Mutating a nanobody against an endonuclease

The target is an endonuclease, or possibly one domain of it. The site is a largely helical surface that mixes hydrophobic and acidic side chains, bordered by loops that include the N-terminus.

Target sequence: MRELPKDFAEEIYIQDYIIKPKYDKVFDLSPAVAHKLIDAGVNTGTGRSSRWFQESLNGLNRGGKDYANIVVDGSVGSGTLNAYAKLQQVRGKVLACQMVIKIVDAKQANHYLSLTNLKEFTPGWISHRIGNVPISKCEDEK

Starting nanobody, 114 residues: DVQLQESGGGLVQAGGSLRLSCAASGSFFNYLVVGWWRQAPGKEREFVARIISFRVPDLADSVKGRFTISIDSAENTLALQMNRLKPEDTAVYYCFASRKTTYWGQGTQVTVSS

Computed backbone of the complex, before any changes:
Amino acid sequence: MRELPKDFAEEIYIQDYIIKPKYDKVFDLSPAVAHKLIDAGVNTGTGRSSRWFQESLNGLNRGGKDYANIVVDGSVGSGTLNAYAKLQQVRGKVLACQMVIKIVDAKQANHYLSLTNLKEFTPGWISHRIGNVPISKCEDEK
Amino acid sequence: DVQLQESGGGLVQAGGSLRLSCAASGSFFNYLVVGWWRQAPGKEREFVARIISFRVPDLADSVKGRFTISIDSAENTLALQMNRLKPEDTAVYYCFASRKTTYWGQGTQVTVSS
């Protein structure tokens, strides 16, 4: 059975929040990390979500010993994807996935705390957006 | 490739309820979109319900308020709860899971008698 067309609103959602930011390419390496980035991107913008991903990769390379720092520009490209693949090689797929999700959750929580003009929404954001991709899902990626 | 198996179809009178289930050979978490389409005799297939990236479900207008879609992560099953069924809901219902390729189940017949 061939792929069925999606309605117009769904197609725009997939293009803007998944395909254009290349989170479908992250999905090839880790479905759990991709789901986390997609959700954070919908909520806070894909540029910010992608910068958190890139920051996590630079934070996990042991000062460049495991792989070189990448440019933190909010645009996932081959450099970002290669860095994550190298993290997977060094730490294994499960641990790489878990560490990145923990860091993105932490940066997302800090972002919500920094929004001084929107404090009334913070409890809702923390309760619904942080930890919403459980790190246990990384274990499906062995 | 994932293998999908629907169950829970059958004959029900108008106003009744059915719960469809879809079991998968691999985790639904590995797919961007999961959901249900249906096809009535002599008609084109039509969208019923979906979940994109495990976010809030999206349902077709014709079934909103009557149908609920959910994933049971512990049993790795996708469910469609169908309430207040109408004769126009009569169709073969297909489970699907999609990322780059869309995988379909073989379908389960739902027949709603007046």

Numbering is sequential along each chain rather than by an antibody scheme, and every mutation is in the binder. All structures and outcomes here come from computation, not experiment.

1. Does the F29T, N30R, L32K, T102I variant bind the target less well than the starting design? Prediction: yes, far less well. No reliable binding mode emerges. In the starting CDR1, Phe29 rests against target Ala32, His35, Val133 and Lys137, and Leu32 against target Ile18 and Phe27. Making both polar plausibly costs hydrophobic contact, though the other mutations may contribute.

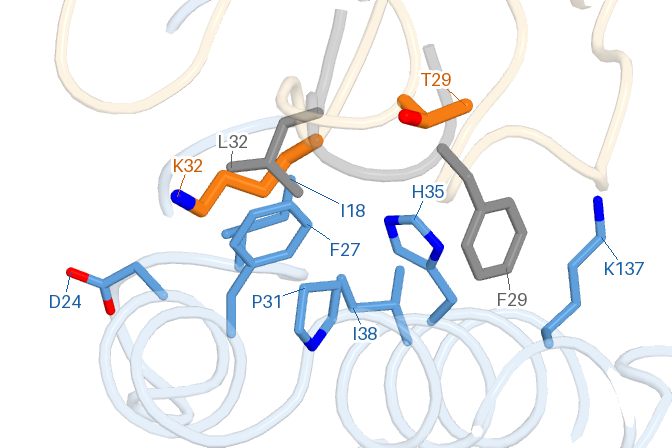
F29T and L32K near target Ile18, Phe27 and His35, with old side chains gray, new ones orange and target residues blue. In every panel, a dashed line is a polar contact in that particular model; the text counts only contacts that most of the models share.

2. What is the consequence of F29I and Y31L for target engagement? Prediction: probably much weaker engagement. Again no dependable pose is found. Binder Tyr31 only grazes the target, so losing the well-engaged ring of Phe29 is the likelier cause, though it is not tested alone.

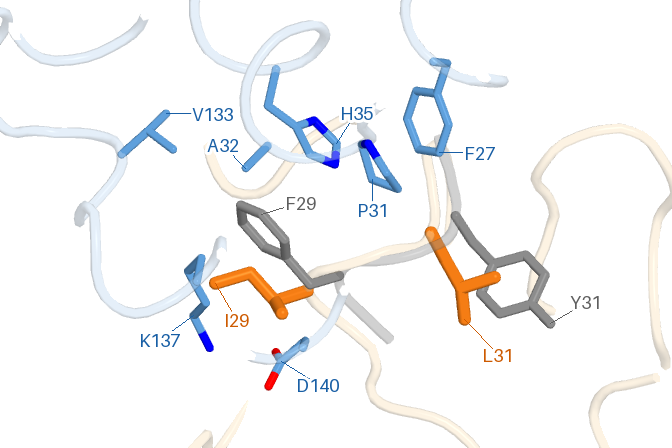
F29I and Y31L, laid onto the earlier pose, near target Phe27, His35 and Lys137.

3. How would you describe the impact of L32W, I52L, R55M and K100Y on binding? Prediction: positive, most likely. As the pose shifts, the larger Trp32 covers target Ile14, Ile19 and Asp24 as well as Ile18 and Phe27. In CDR2, Leu52 stays against target Tyr13. Met55 gives up arginine's salt bridge to target Asp39 but avoids the like charge of target Arg129. In CDR3, Tyr100 trades a salt bridge to target Asp28 for a hydrogen bond to Asp24. All four mutations carry forward.

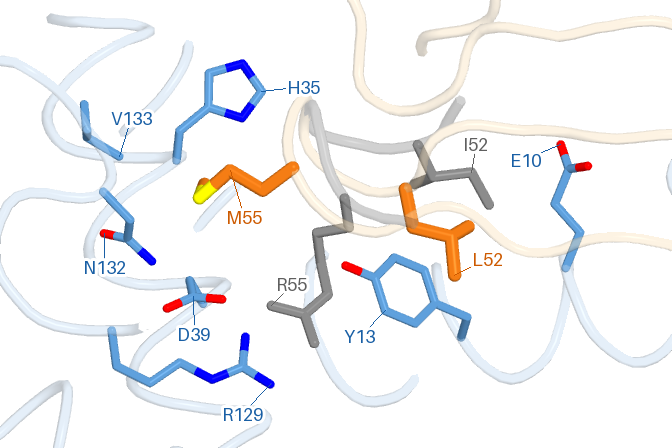
R55M and I52L near target Tyr13, His35, Asp39 and Arg129.

4. Does the R99Y, Y103S variant bind better or worse than the best design so far? Prediction: worse; binding drops. The pose shifts, and binder residue 99 still touches target Phe27, but its salt bridge to Asp28 becomes a hydrogen bond. That lost charge pairing may be the cost. Binder residue 103 makes no lasting contact in either form.

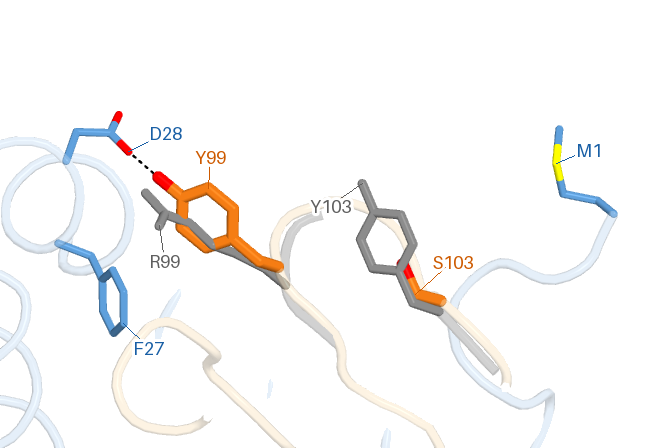
R99Y and Y103S with target Met1, Phe27 and Asp28.

5. Does the W32Y, S53V, M55R, Y100K variant hold onto the target as well as the best design so far? Prediction: no, it holds on far less well. The smaller Tyr32 misses target Ile19 and Asp24, Arg55 touches only target Tyr13, and Lys100 returns from target Asp24 to Asp28. Val53 meets target His35 and Ile38, where serine hydrogen-bonded to Tyr13 and His35. No single mutation can be blamed.

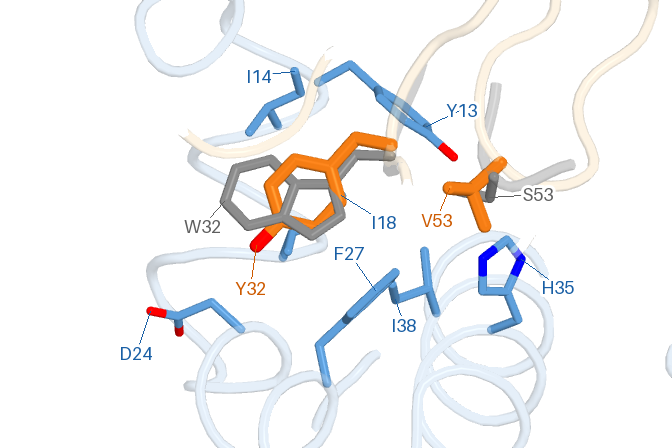
W32Y and S53V near target Tyr13, Ile18, Phe27 and Ile38.

6. Does the W32L, M55R variant bind less well than the best design so far? Prediction: yes, far less well. These reversions leave no trustworthy pose, suggesting that Trp32, Met55 or both matter to the gain in round 3.

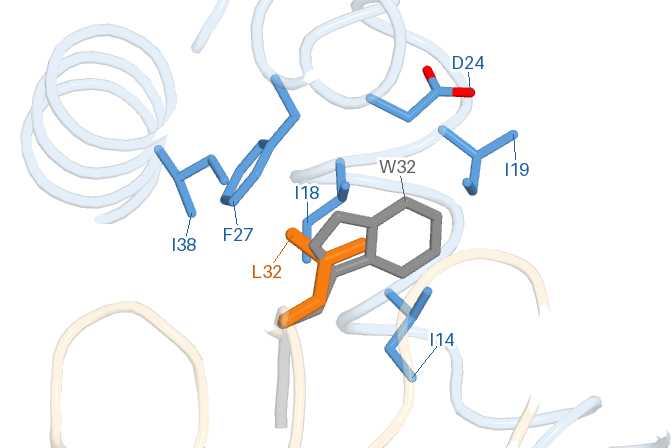
W32L near target Ile14, Ile18, Ile19 and Phe27.

7. What do Y31S, V33L and Y100W do to target engagement? Prediction: probably weaker engagement. Binder residue 31 stays marginal, and Leu33 adds contact with target Ile14. Trp100 reaches target Ile19 but loses tyrosine's hydrogen bond to Asp24, while binder Ser53 loses its backbone bond to target His35. The added hydrophobic contact apparently does not compensate.

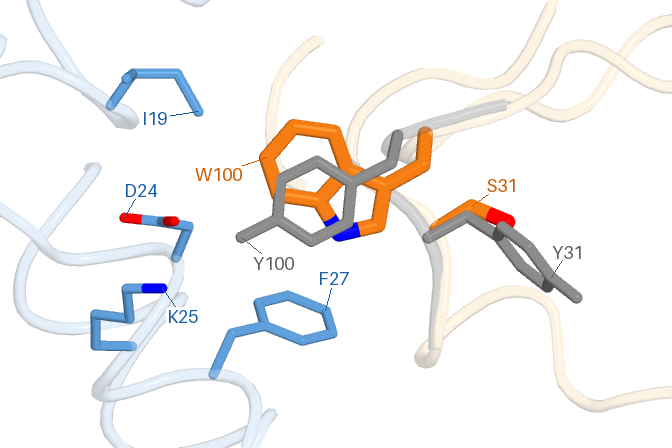
Y100W and Y31S near target Ile19, Asp24 and Phe27.

8. How would you describe the impact of W32K and S53Y on binding? Prediction: negative, most likely. Lys32 leaves the target's isoleucines to pair with Asp28, and binder Arg99 loses its own bridge to that residue. In a shifted pose, Tyr53 abandons target Tyr13 and His35 for Ile18, Asp24 and Phe27. It seems an incomplete substitute for the tryptophan that covered them.

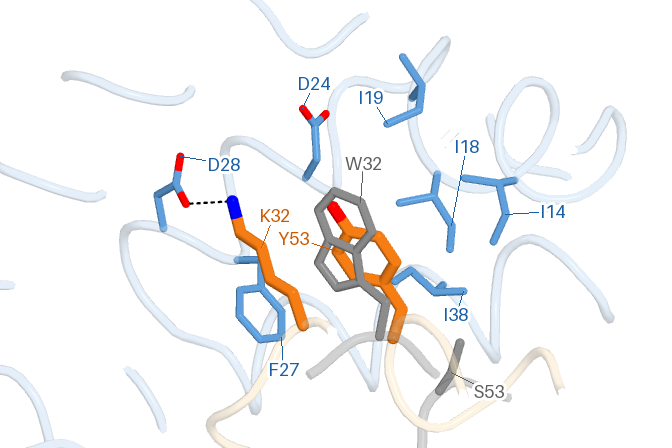
W32K and S53Y near target Ile18, Phe27 and Asp28.

9. Does the Y31L, W32Y, V33I, M55R variant bind better or worse than the best design so far? Prediction: worse; binding drops. Leu31 remains peripheral and Ile33 gains target Tyr13 and Ile14. However, Tyr32 again covers less than tryptophan, Arg55 keeps only target Asn132, and binder Tyr100 loses its hydrogen bond to target Asp24. The shrunken contacts at binder positions 32 and 55 are plausible causes.

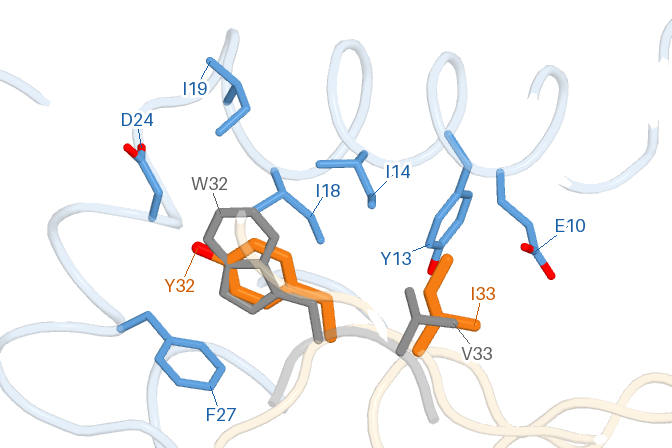
W32Y and V33I near target Glu10, Tyr13, Ile14 and Ile19.

10. Does the F54A, S98K variant hold onto the target as well as the best design so far? Prediction: yes, and even better. Serine at binder position 98 has no stable contact, whereas Lys98 bridges to target Glu10 and Glu11 and lies along Ile14, suiting this acidic stretch. Binder residue 54 only brushes target His35, before and after. Both mutations carry forward, with their separate shares unknown.

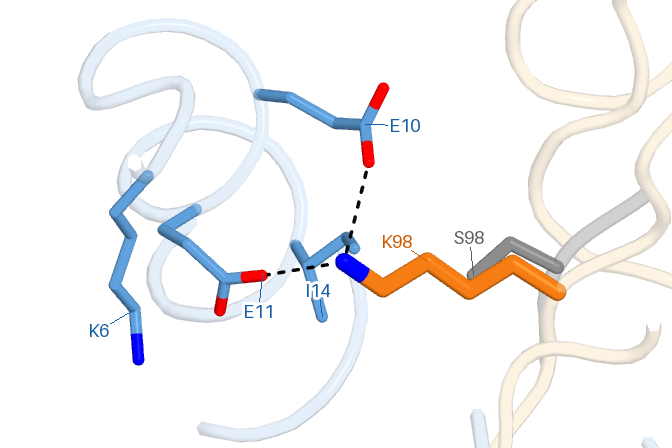
S98K near target Lys6, Glu10, Glu11 and Ile14.

11. Does the V33M, D58K variant bind less well than the best design so far? Prediction: yes, less well. Met33 exchanges target Ile14 for Phe8. Lys58, replacing an unengaged aspartate, bridges to target Glu10, but binder Lys98 loses Glu10 and binder Arg50 loses target Asp7. The new charge may simply compete with existing ones.

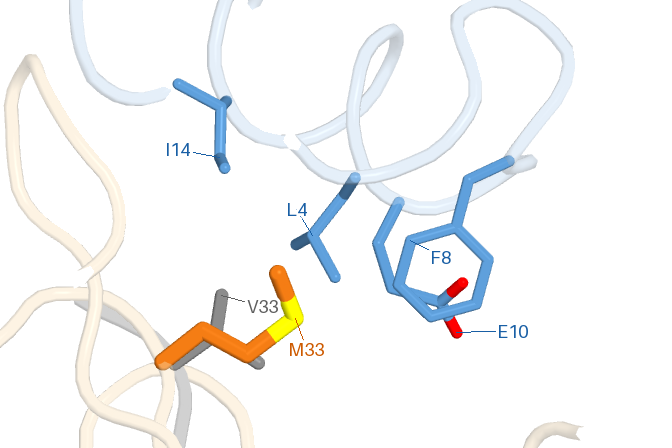
V33M near target Leu4, Phe8, Glu10 and Ile14.

12. What is the consequence of R50Q and Y100R for target engagement? Prediction: probably much weaker engagement. Neutral Gln50 forfeits arginine's salt bridges to target Asp7 and Glu10. Arg100 pairs with target Asp24 and Asp28 but sits near the like charge of target Lys25. Either mutation could account for the drop.

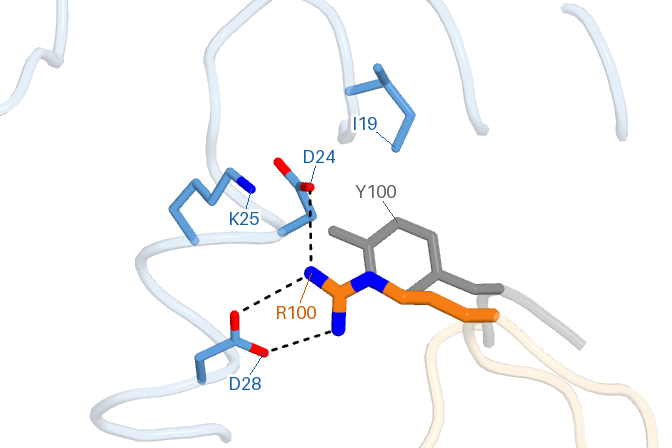
Y100R near target Asp24, Lys25 and Asp28.

13. How would you describe the impact of F29Y, N30R and K98S on binding? Prediction: negligible, most likely. Tyr29 preserves phenylalanine's contacts with target Ala32, His35 and Lys137, and Arg30 settles against target Pro31. Ser98 loses the lysine's salt bridges, so either these are dispensable or other changes offset them. The mutations are not kept.

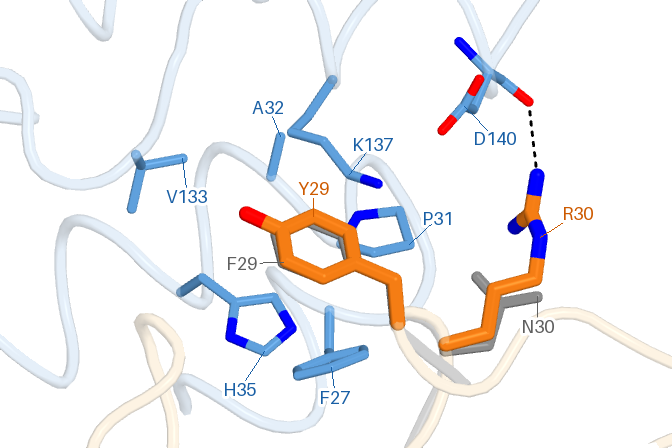
F29Y and N30R near target Pro31, Ala32, His35 and Lys137.

14. Does the V33M, S53V, D58K variant bind better or worse than the best design so far? Prediction: better; binding improves. Only S53V separates it from round 11, so valine makes the difference in this background, although it did not rescue round 5. Val53 nestles against target His35 and Ile38, which serine is less suited to cover, and makes a backbone hydrogen bond to target Tyr13. The pose shifts: Met33 touches target Glu10, and Lys58 takes over target Asp7 from Arg50, which keeps Glu10. All three mutations carry forward.

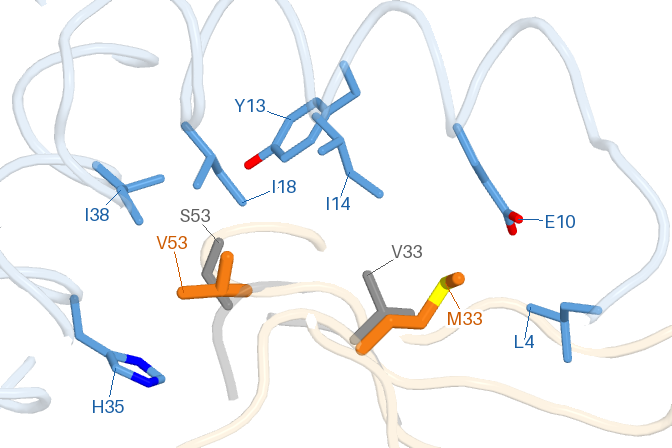
S53V and V33M near target Glu10, Tyr13, His35 and Ile38.

15. Does the R50S, A54K, F96Y, Y100L variant hold onto the target as well as the best design so far? Prediction: no, it holds on far less well. Ser50 reduces the salt bridge with target Glu10 to a hydrogen bond, Tyr96 loses target Leu4, and Leu100 loses target Asp24. Lys54 touches target Ile38 and Asp39, as alanine did, without forming a salt bridge. The losses probably add up.

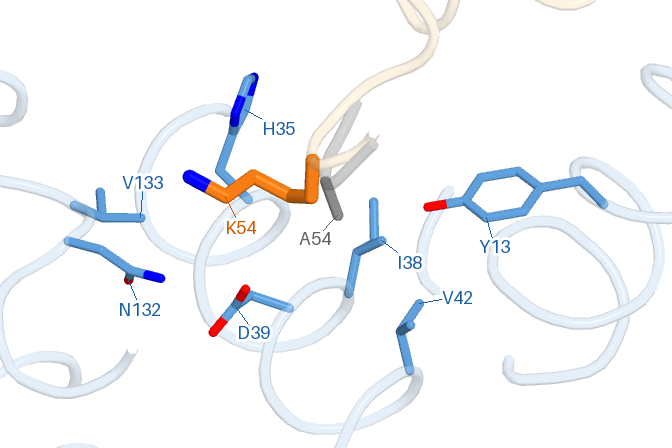
A54K near target His35, Ile38 and Asp39.

16. Does the R50Y, L52F variant bind less well than the best design so far? Prediction: yes, far less well. Tyr50 gains target Phe8 but has only a hydrogen bond, not a charge, to offer Glu10. Phe52 trades target Ile14 for Ile18 and Ile38. Binder Val53 loses its bond to target Tyr13, and Lys58 its bridge to target Asp7. Lost charge pairing and added bulk may both contribute.

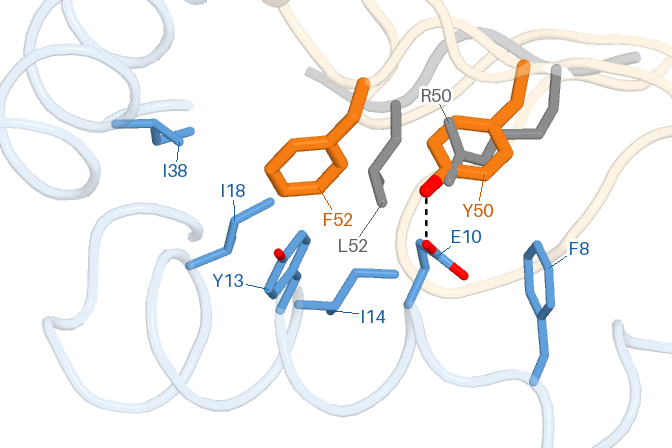
L52F and R50Y near target Phe8, Glu10, Tyr13 and Ile18.

The best design overall comes from round 14 and carries L32W, V33M, I52L, S53V, F54A, R55M, D58K, S98K and K100Y. It is predicted to bind far better than the starting nanobody, with a confidently modelled interface.

Final sequence: DVQLQESGGGLVQAGGSLRLSCAASGSFFNYWMVGWWRQAPGKEREFVARILVAMVPKLADSVKGRFTISIDSAENTLALQMNRLKPEDTAVYYCFAKRYTTYWGQGTQVTVSS

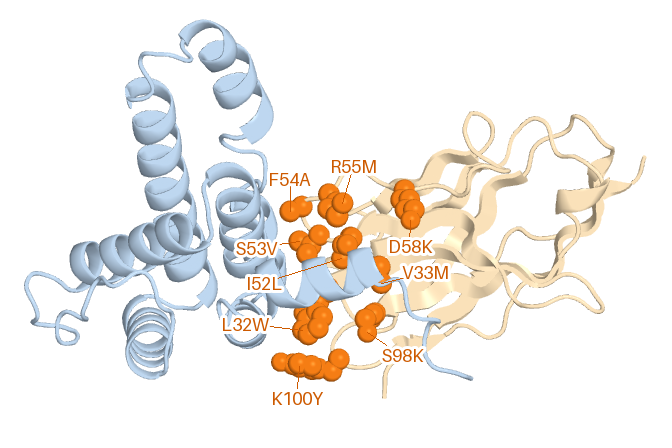
The final complex, with the target pale blue, the binder pale orange and side chains that differ from the start as orange spheres.

The predictions favor a hydrophobic center flanked by matched charges, though most of the evidence comes from combined mutations. At the center, they favor binder Trp32 across target Ile14, Ile18, Ile19 and Phe27, and an aromatic ring at binder position 29 beside target His35. Moderately sized nonpolar side chains, Leu52, Val53 and Met55, suit the region around target Tyr13 and Ile38.

On the flanks, the favored pairs are binder Arg50 with target Glu10, Arg99 with target Asp28, and Tyr100 with target Asp24. Binder Lys58 pairs with target Asp7 but is part of a gain only alongside Val53, and Lys98 has no steady contact in the final model. Binder Trp37, Phe96 and Trp104 cover target Leu4.

The predictions argue against shrinking or charging binder position 32, losing the ring at 29, restoring arginine at 55, neutralizing 50 or 99, and replacing Tyr100. New salt bridges or larger side chains are not expected to help merely by being there, especially when they displace existing contacts.